User: The target is the plasmid maintenance system killer protein from Levilactobacillus lanxiensis: MINKGKENKNFAVLLRSYLVGAEKLKSKLRGNLMELDFESHKLGKIFNTHVSMVKRFGPLIAHGVEKRLAEIQSAERLSQISHLPPARLHLLLGDLQDFYAVSVTSNVRLVFYGLDMYGKQIVDKERITKIVITKVSDYHDK

The starting binder is a nanobody, numbered sequentially along its chain rather than by an antibody scheme: EVQLVESGGGVVQPGGSLRLSCVASRIIVGSRAMAWYRQTPGNQRDWLATIFPQGSTSYADSVKGRFTVSRDNAKNTVYLQMNSLRPEDTALYYCRDRTNDYWGQGTLVTVSS

Co-folded model of the target and the binder:
Amino acid sequence: MINKGKENKNFAVLLRSYLVGAEKLKSKLRGNLMELDFESHKLGKIFNTHVSMVKRFGPLIAHGVEKRLAEIQSAERLSQISHLPPARLHLLLGDLQDFYAVSVTSNVRLVFYGLDMYGKQIVDKERITKIVITKVSDYHDK
Amino acid sequence: EVQLVESGGGVVQPGGSLRLSCVASRIIVGSRAMAWYRQTPGNQRDWLATIFPQGSTSYADSVKGRFTVSRDNAKNTVYLQMNSLRPEDTALYYCRDRTNDYWGQGTLVTVSS
Repeated sequence: MINKGKENKNFAVLLRSYLVGAEKLKSKLRGNLMELDFESHKLGKIFNTHVSMVKRFGPLIAHGVEKRLAEIQSAERLSQISHLPPARLHLLLGDLQDFYAVSVTSNVRLVFYGLDMYGKQIVDKERITKIVITKVSDYHDK
Repeated sequence: EVQLVESGGGVVQPGGSLRLSCVASRIIVGSRAMAWYRQTPGNQRDWLATIFPQGSTSYADSVKGRFTVSRDNAKNTVYLQMNSLRPEDTALYYCRDRTNDYWGQGTLVTVSS
């Protein structure tokens, strides 16, 4: 966010021009797809290659995670991911309030939270354009 | 190895206030979701509040409006400001790193007249 100080008409013109430019950029990037990020460097390294994911999670879970991530990366907004099987996108409750999950296998889910186009953490899936992956959760590892 | 050290607990009268601190080592509290929990004898740990890296916060209904979670990234510390304390807030309070499932040792809060 750019604060140009309290200059007169130049500040107001600059702010309006900035907002119009952001809308035009978003329009030109209309096919822009969801972005992924990771809550830790260690987690990001694991997800960086298929080999490291298989080593960490085994081939079945790694394949499932890669499939869900490919689906998410092909969407413009999180709302385009189905709450129905196989993905079963859902907002979590309790101590994972304001986190989302998708199913990876019958026993494993991918847990993350969403960001809007300004980088703010939100729960409105219609506005989420980036997710931050926090863990791959087996209910045995709770 | 990650360590979370809670402090700031003590004995306080109903209606009083306390500020708990959670100092972390070997993780950066501003880069992951951090949470506060409490536990009474014979019960599971109850989630109270979460602070996300981007500054958003979530609260359990039982503490919403009375407790505030915050953090100081320069000190690598998460705080829980507890106001309008009640006897039922008496518990052992824990800080948790949600990503790696690390817990602190806890700090005891006793609310009694």

Where does it sit?

Advisor: It covers target strand residues Glu39, Phe99, Tyr113 and Leu115, the loop from Gly94 to Asp98, and Gln121 in another loop. The nanobody's CDR1 meets Glu39, its CDR2 lies over the aromatic rings, its framework rests on the loop around Asp95, and its CDR3 reaches both Asp95 and Glu39. All structures here are models, and every effect on binding is a computed judgment of the predicted interface, not a measurement.

User: What does R32N do in CDR1?

Advisor: It is predicted to be strongly deleterious. The binder's Arg32 lies against the target's Glu39, and with asparagine the complex has no reliable pose. A long, positive side chain may suit this acidic spot better than a short, neutral one.

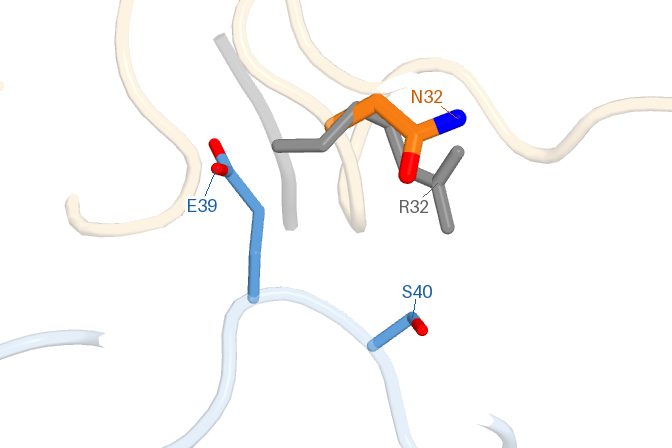
R32N is shown near target Glu39 and Ser40, with the old side chain gray, the new one orange and target residues blue. In every panel, a dashed line is a polar contact in that particular model; the text goes by what most predictions agree on, which may be fewer bonds.

User: And P53A, in CDR2?

Advisor: This mutation is also predicted to be highly deleterious. The binder's Pro53 rests on the target's Tyr113, whereas the alanine variant cannot be placed with confidence. Proline restricts the backbone, so the loss may involve loop shape as well as contact.

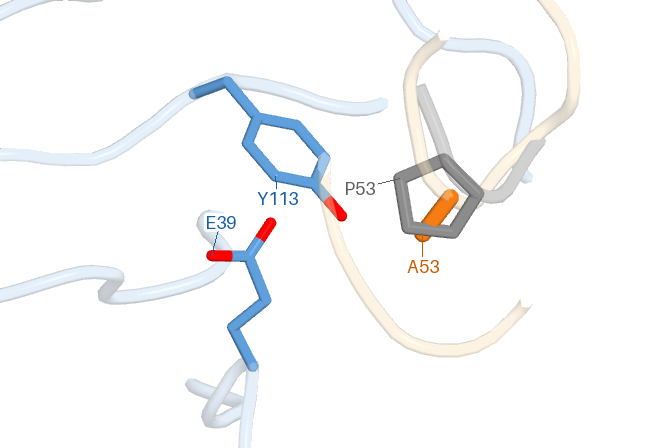
P53A is overlaid on the earlier design's pose, beside target Glu39 and Tyr113.

User: How does S31L fare?

Advisor: The prediction is strongly deleterious. Ser31 in the binder's CDR1 only grazes the target's Glu39, yet leucine leaves the pose uncertain. So faint a contact does little to explain the size of the effect.

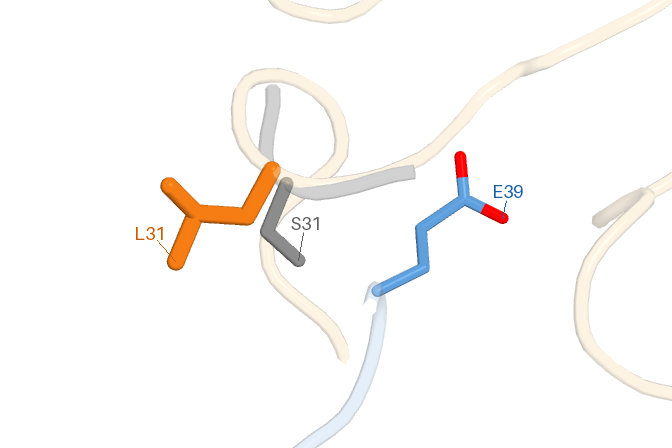
S31L is shown with target Glu39.

User: What about S31D at the same position?

Advisor: It too is predicted to be very deleterious, with no dependable pose. Aspartate could be repelled by the target's Glu39, but that cannot account for leucine. Together, the variants suggest that this position prefers a small, uncharged residue. The starting design is still the current lead.

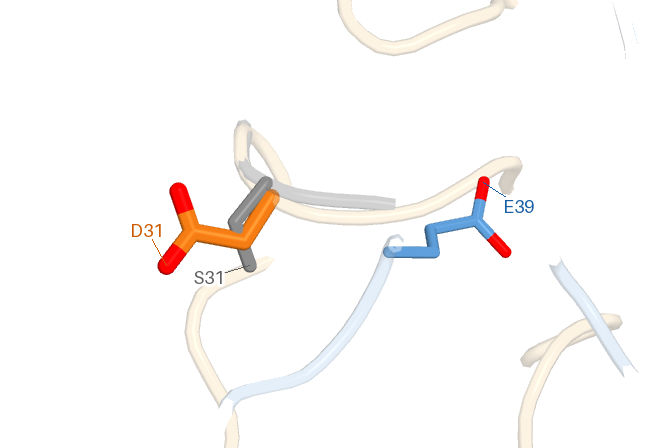
S31D is superimposed on the earlier design's pose, next to target Glu39.

User: What happens with A33L in CDR1?

Advisor: A33L is predicted to be strongly beneficial, and this variant becomes the current lead. The binder's Ala33 offers a backbone hydrogen bond to the target's Glu39. In its place, leucine packs against Glu39, Phe99 and Tyr113.

That hydrogen bond disappears, as does the packing of binder Arg32, Phe52 and Pro53 against target Glu39, Asp98 and Tyr113, respectively. The likely compensation is that leucine covers aromatic surface beyond the reach of alanine's methyl group.

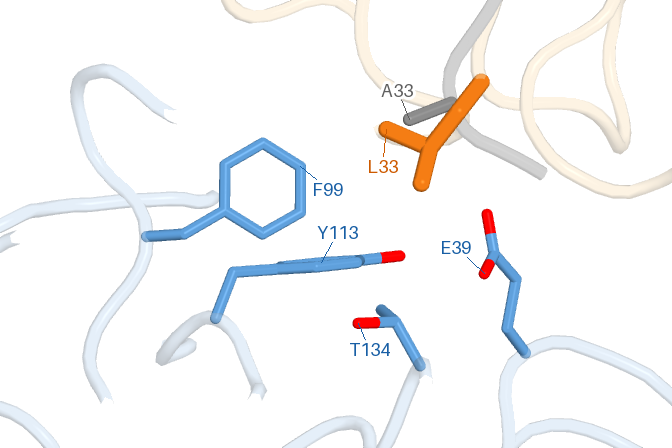
A33L is shown among target Glu39, Phe99, Tyr113 and Thr134.

User: With Leu33 in place, what does T50V do?

Advisor: It is predicted to be deleterious. Thr50 in the binder's CDR2 just brushes the target's Asp95, and valine makes no consistent target contact. The two side chains are similar in shape, so the missing hydroxyl may matter, though the contacts do not show how.

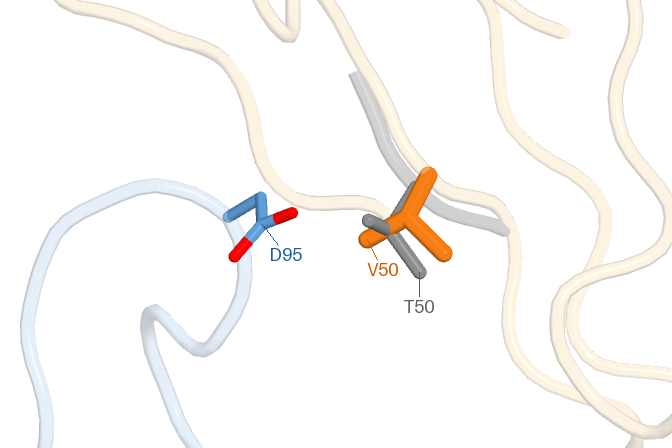
T50V is shown near target Asp95.

User: And T50R?

Advisor: The predicted effect is strongly deleterious. Arginine goes well beyond threonine's light touch, forming a salt bridge with the target's Asp95, hydrogen bonding to the backbone of Asp95 and Gln97, and packing on Phe99. However, binder Trp47 loses its packing on target Gly94 and Asp95, and binder Ser56 loses its bond to the Gln121 side chain. The bulky arginine seems to make its contacts at its neighbours' expense, while threonine may fit without disturbing them.

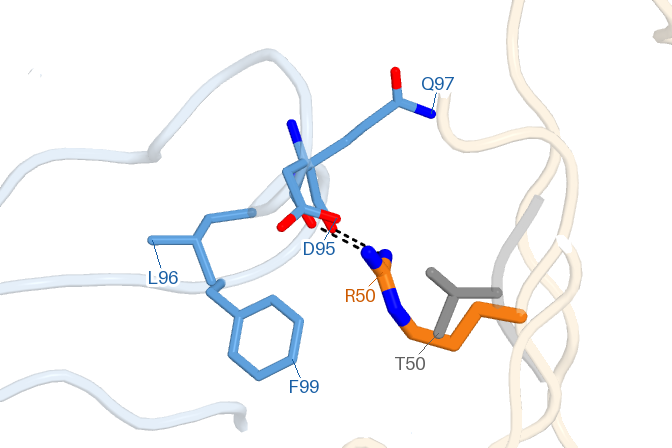
T50R is shown with target Asp95, Leu96, Gln97 and Phe99.

User: What is the call on L33G?

Advisor: It is predicted to be severely deleterious. Glycine removes the binder side chain that lies against target Glu39, Phe99 and Tyr113, and no convincing pose remains. Both alanine and glycine fall below leucine, which supports a need for nonpolar bulk here.

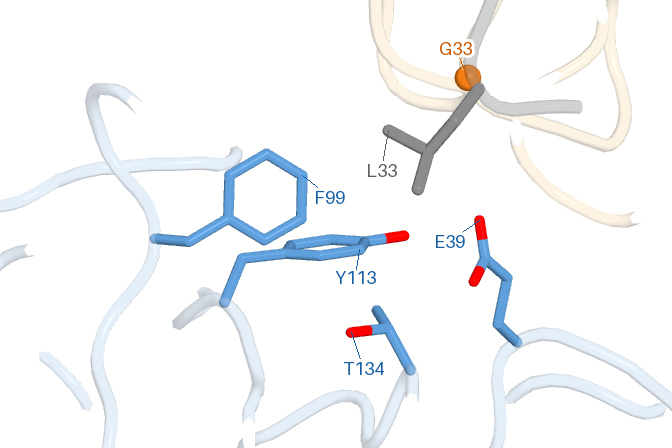
L33G is laid onto the earlier design's pose, with target Glu39, Phe99, Tyr113 and Thr134.

User: How about P53I?

Advisor: A large deleterious effect is predicted. In the current lead, binder Pro53 hardly contacts the target's Tyr113, yet isoleucine leaves the complex without a trustworthy pose. Since smaller and larger nonpolar replacements both fare poorly, proline's value probably lies in shaping CDR2.

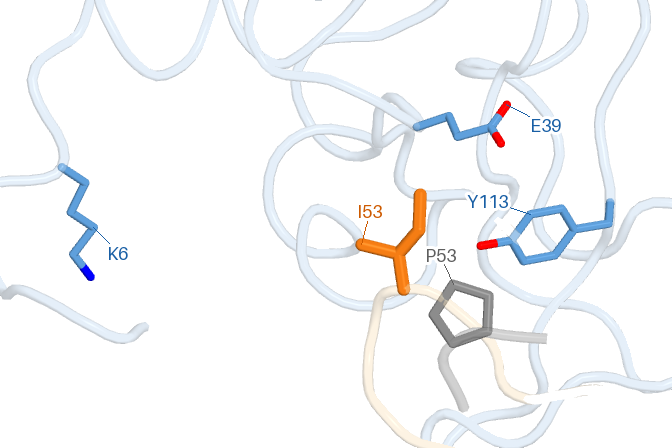
P53I is shown near target Lys6, Glu39 and Tyr113.

User: In CDR3, what does R98G do?

Advisor: This variant is predicted to be strongly deleterious. The binder's Arg98 hydrogen bonds to the backbone of target Asp95 and packs on Leu96, though it also sits near the like charge of Lys135. With glycine, the pose is unresolved. Any relief from repulsion is apparently outweighed by lost contacts or a looser loop.

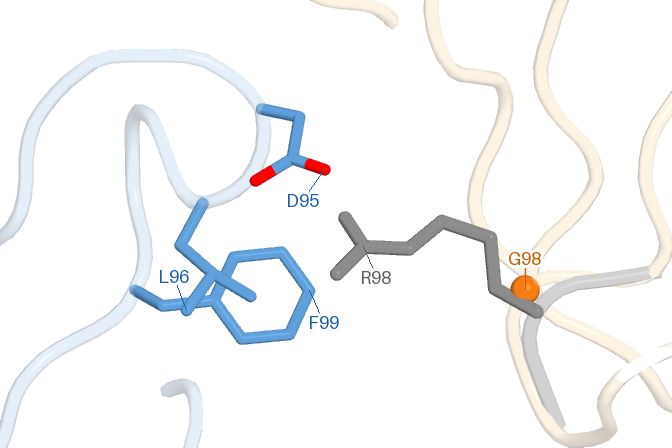
R98G is placed on the earlier design's pose, beside target Asp95, Leu96 and Phe99.

User: And its neighbour, with T99H?

Advisor: T99H comes out as deleterious in the prediction. The binder's Thr99 hydrogen bonds to and packs against the target's Glu39, and histidine does the same. The contacts therefore leave the difference unexplained, although the compact threonine may fit more comfortably.

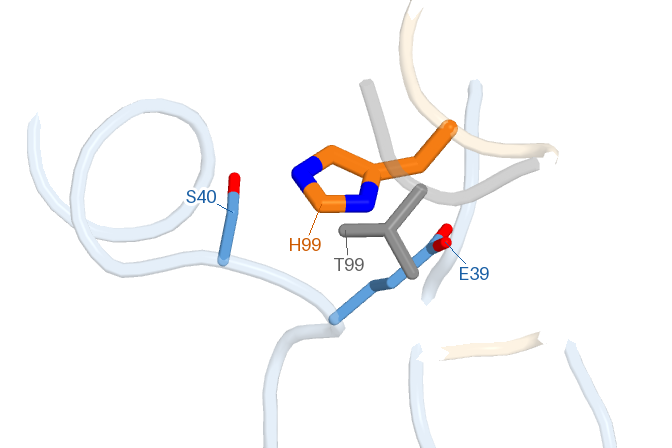
T99H is shown with target Glu39 and Ser40.

User: What does S56D do in CDR2?

Advisor: It is predicted to be deleterious. The binder's Ser56 packs on the target's Gln121 and hydrogen bonds to both its backbone and its side chain. Aspartate keeps the packing and the backbone bond but loses the side-chain bond. It adds packing and a salt bridge with target Lys120, while binder Ser58 gains a hydrogen bond to target Gln97.

These gains do not explain the decline. One possibility is that shedding water from a carboxylate costs more than the salt bridge returns.

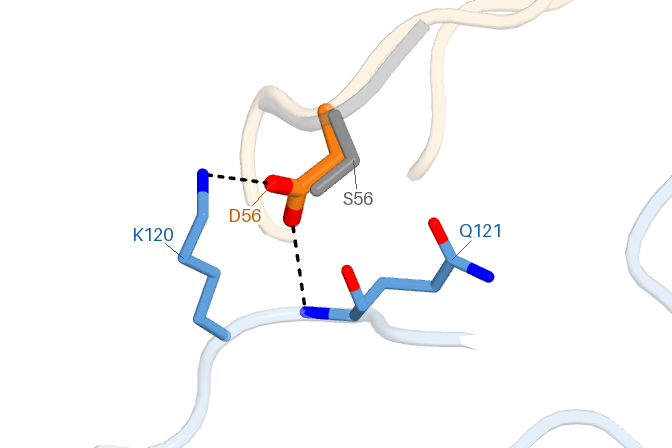
S56D is shown beside target Lys120 and Gln121.

User: How does F52L turn out?

Advisor: The models predict it to be highly deleterious. Phe52 in the binder's CDR2 packs against target Phe99, Tyr113 and Gln121, and the leucine variant has no credible pose. Leucine is also hydrophobic, so this patch probably calls for the broad, flat face of an aromatic ring.

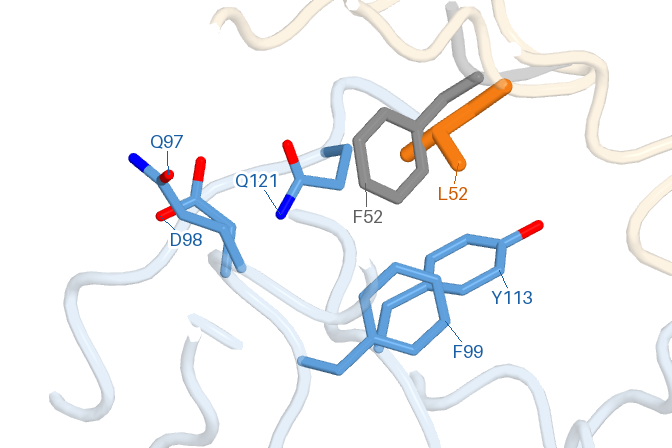
F52L is shown among target Gln97, Asp98, Phe99, Tyr113 and Gln121.

User: What about S58H?

Advisor: Its predicted effect is strongly deleterious. Ser58 in the binder's CDR2 hydrogen bonds to the target's Asp98, and with histidine the docking becomes uncertain. Histidine can donate a hydrogen bond too, but its ring may be too large for the space beside this loop.

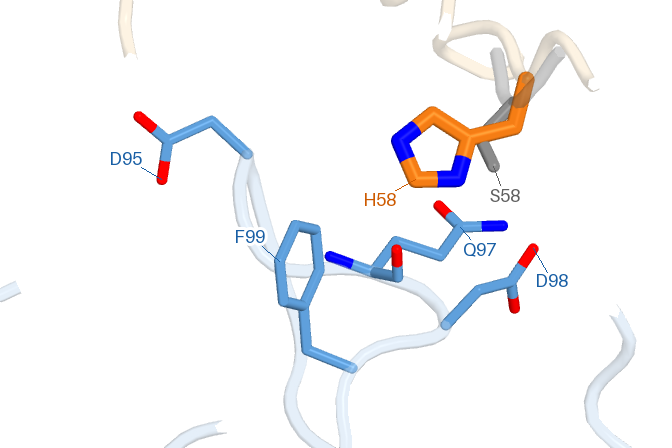
S58H is shown with target Asp95, Gln97, Asp98 and Phe99.

User: Returning to position 56, what does S56P do?

Advisor: Proline is predicted to be deleterious here. It packs against target Lys120 and Gln121 but makes none of serine's hydrogen bonds to Gln121. Packing alone seems insufficient, and proline may also constrain the binder's loop unfavorably.

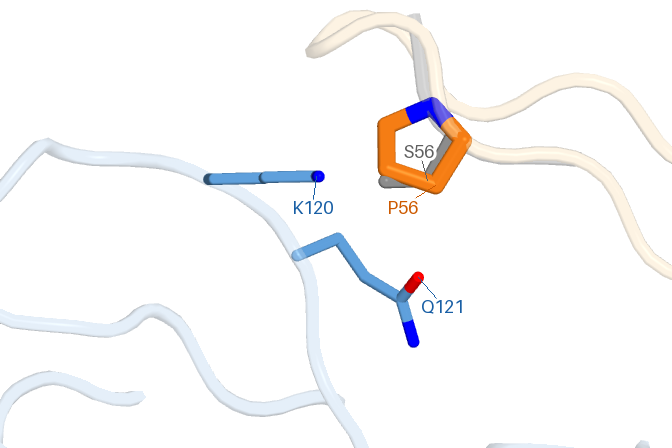
S56P is shown next to target Lys120 and Gln121.

User: And S56L?

Advisor: That mutation is predicted to be strongly deleterious, and no reliable pose emerges. Leucine's side chain cannot reproduce serine's hydrogen bonds to the target's Gln121. Its branched, nonpolar bulk is probably a poor match for this polar edge of the site.

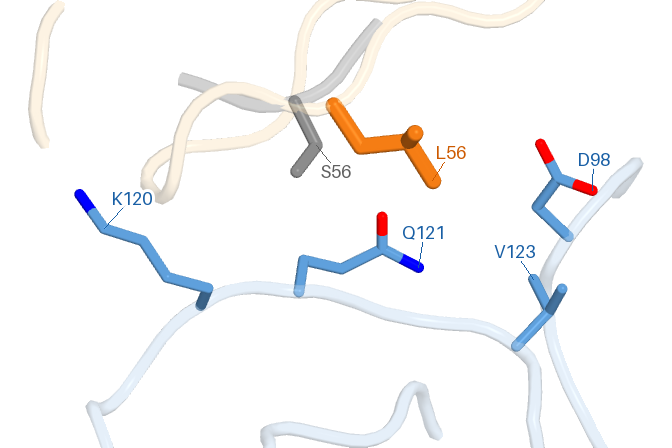
S56L is shown with target Asp98, Lys120, Gln121 and Val123.

User: What does S56Q do?

Advisor: S56Q is predicted to be beneficial, and the variant takes over as the current lead. Glutamine gives up serine's bond to the side chain of target Gln121, but keeps the backbone bond and extends the packing to Lys120. Aspartate makes those contacts too, so glutamine's advantage may come from its neutrality or longer reach. Unlike proline and leucine, it also has a polar tip.

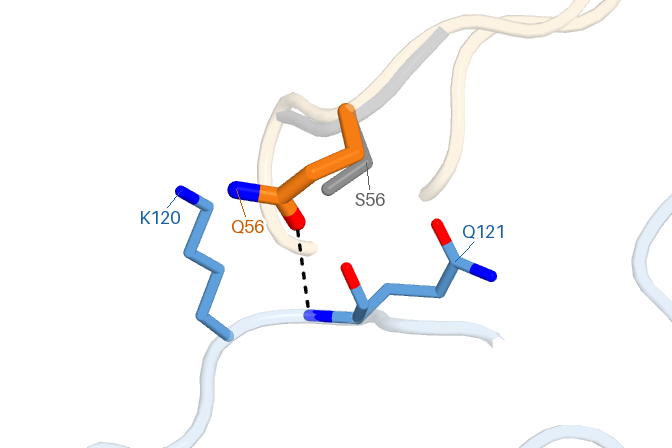
S56Q is shown beside target Lys120 and Gln121.

User: Which design is best overall?

Advisor: The variant carrying A33L and S56Q has a confidently modelled interface and is predicted to be much better than the start. Its sequence is: EVQLVESGGGVVQPGGSLRLSCVASRIIVGSRLMAWYRQTPGNQRDWLATIFPQGQTSYADSVKGRFTVSRDNAKNTVYLQMNSLRPEDTALYYCRDRTNDYWGQGTLVTVSS

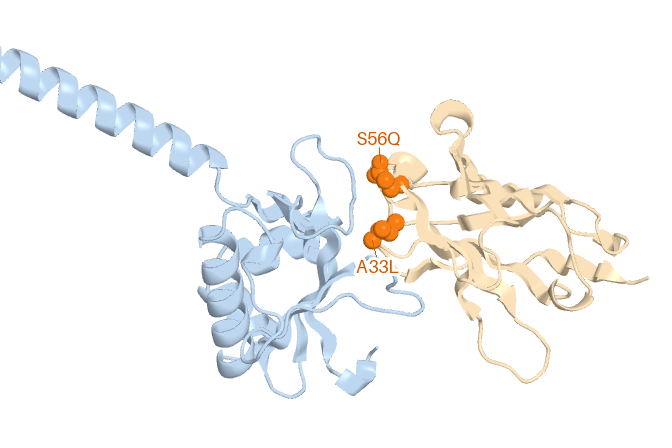
The whole final complex is shown with the target pale blue, the binder pale orange and the side chains that differ from the start as orange spheres.

User: So what does this target want from a binder?

Advisor: The predictions favor nonpolar cover for the target's Phe99 and Tyr113, supplied by leucine at binder position 33 and an aromatic ring at 52. Around that patch they favor polar partners: a long, neutral side chain at 56 for target Lys120 and Gln121, and small hydroxyl residues at 58 for Asp98 and at 99 for Glu39. Binder Arg98 reaches the backbone of target Asp95.

The modelled interface also uses binder Tyr37 and Trp47 on the loop around Asp95, Gln54 on Tyr113 and Leu115, and the Tyr59 backbone on Gln97, although no variant tests these.

The predictions favor retaining binder Ser31, Thr50 and Pro53 despite their light contact, along with Arg32, which is tested only in the starting design. They disfavor shrinking 33, 52 or 98, enlarging 58 or 99, and putting an acidic or nonpolar residue at 56. Even a new salt bridge, as at 50 or 56, can come with a worse predicted interface.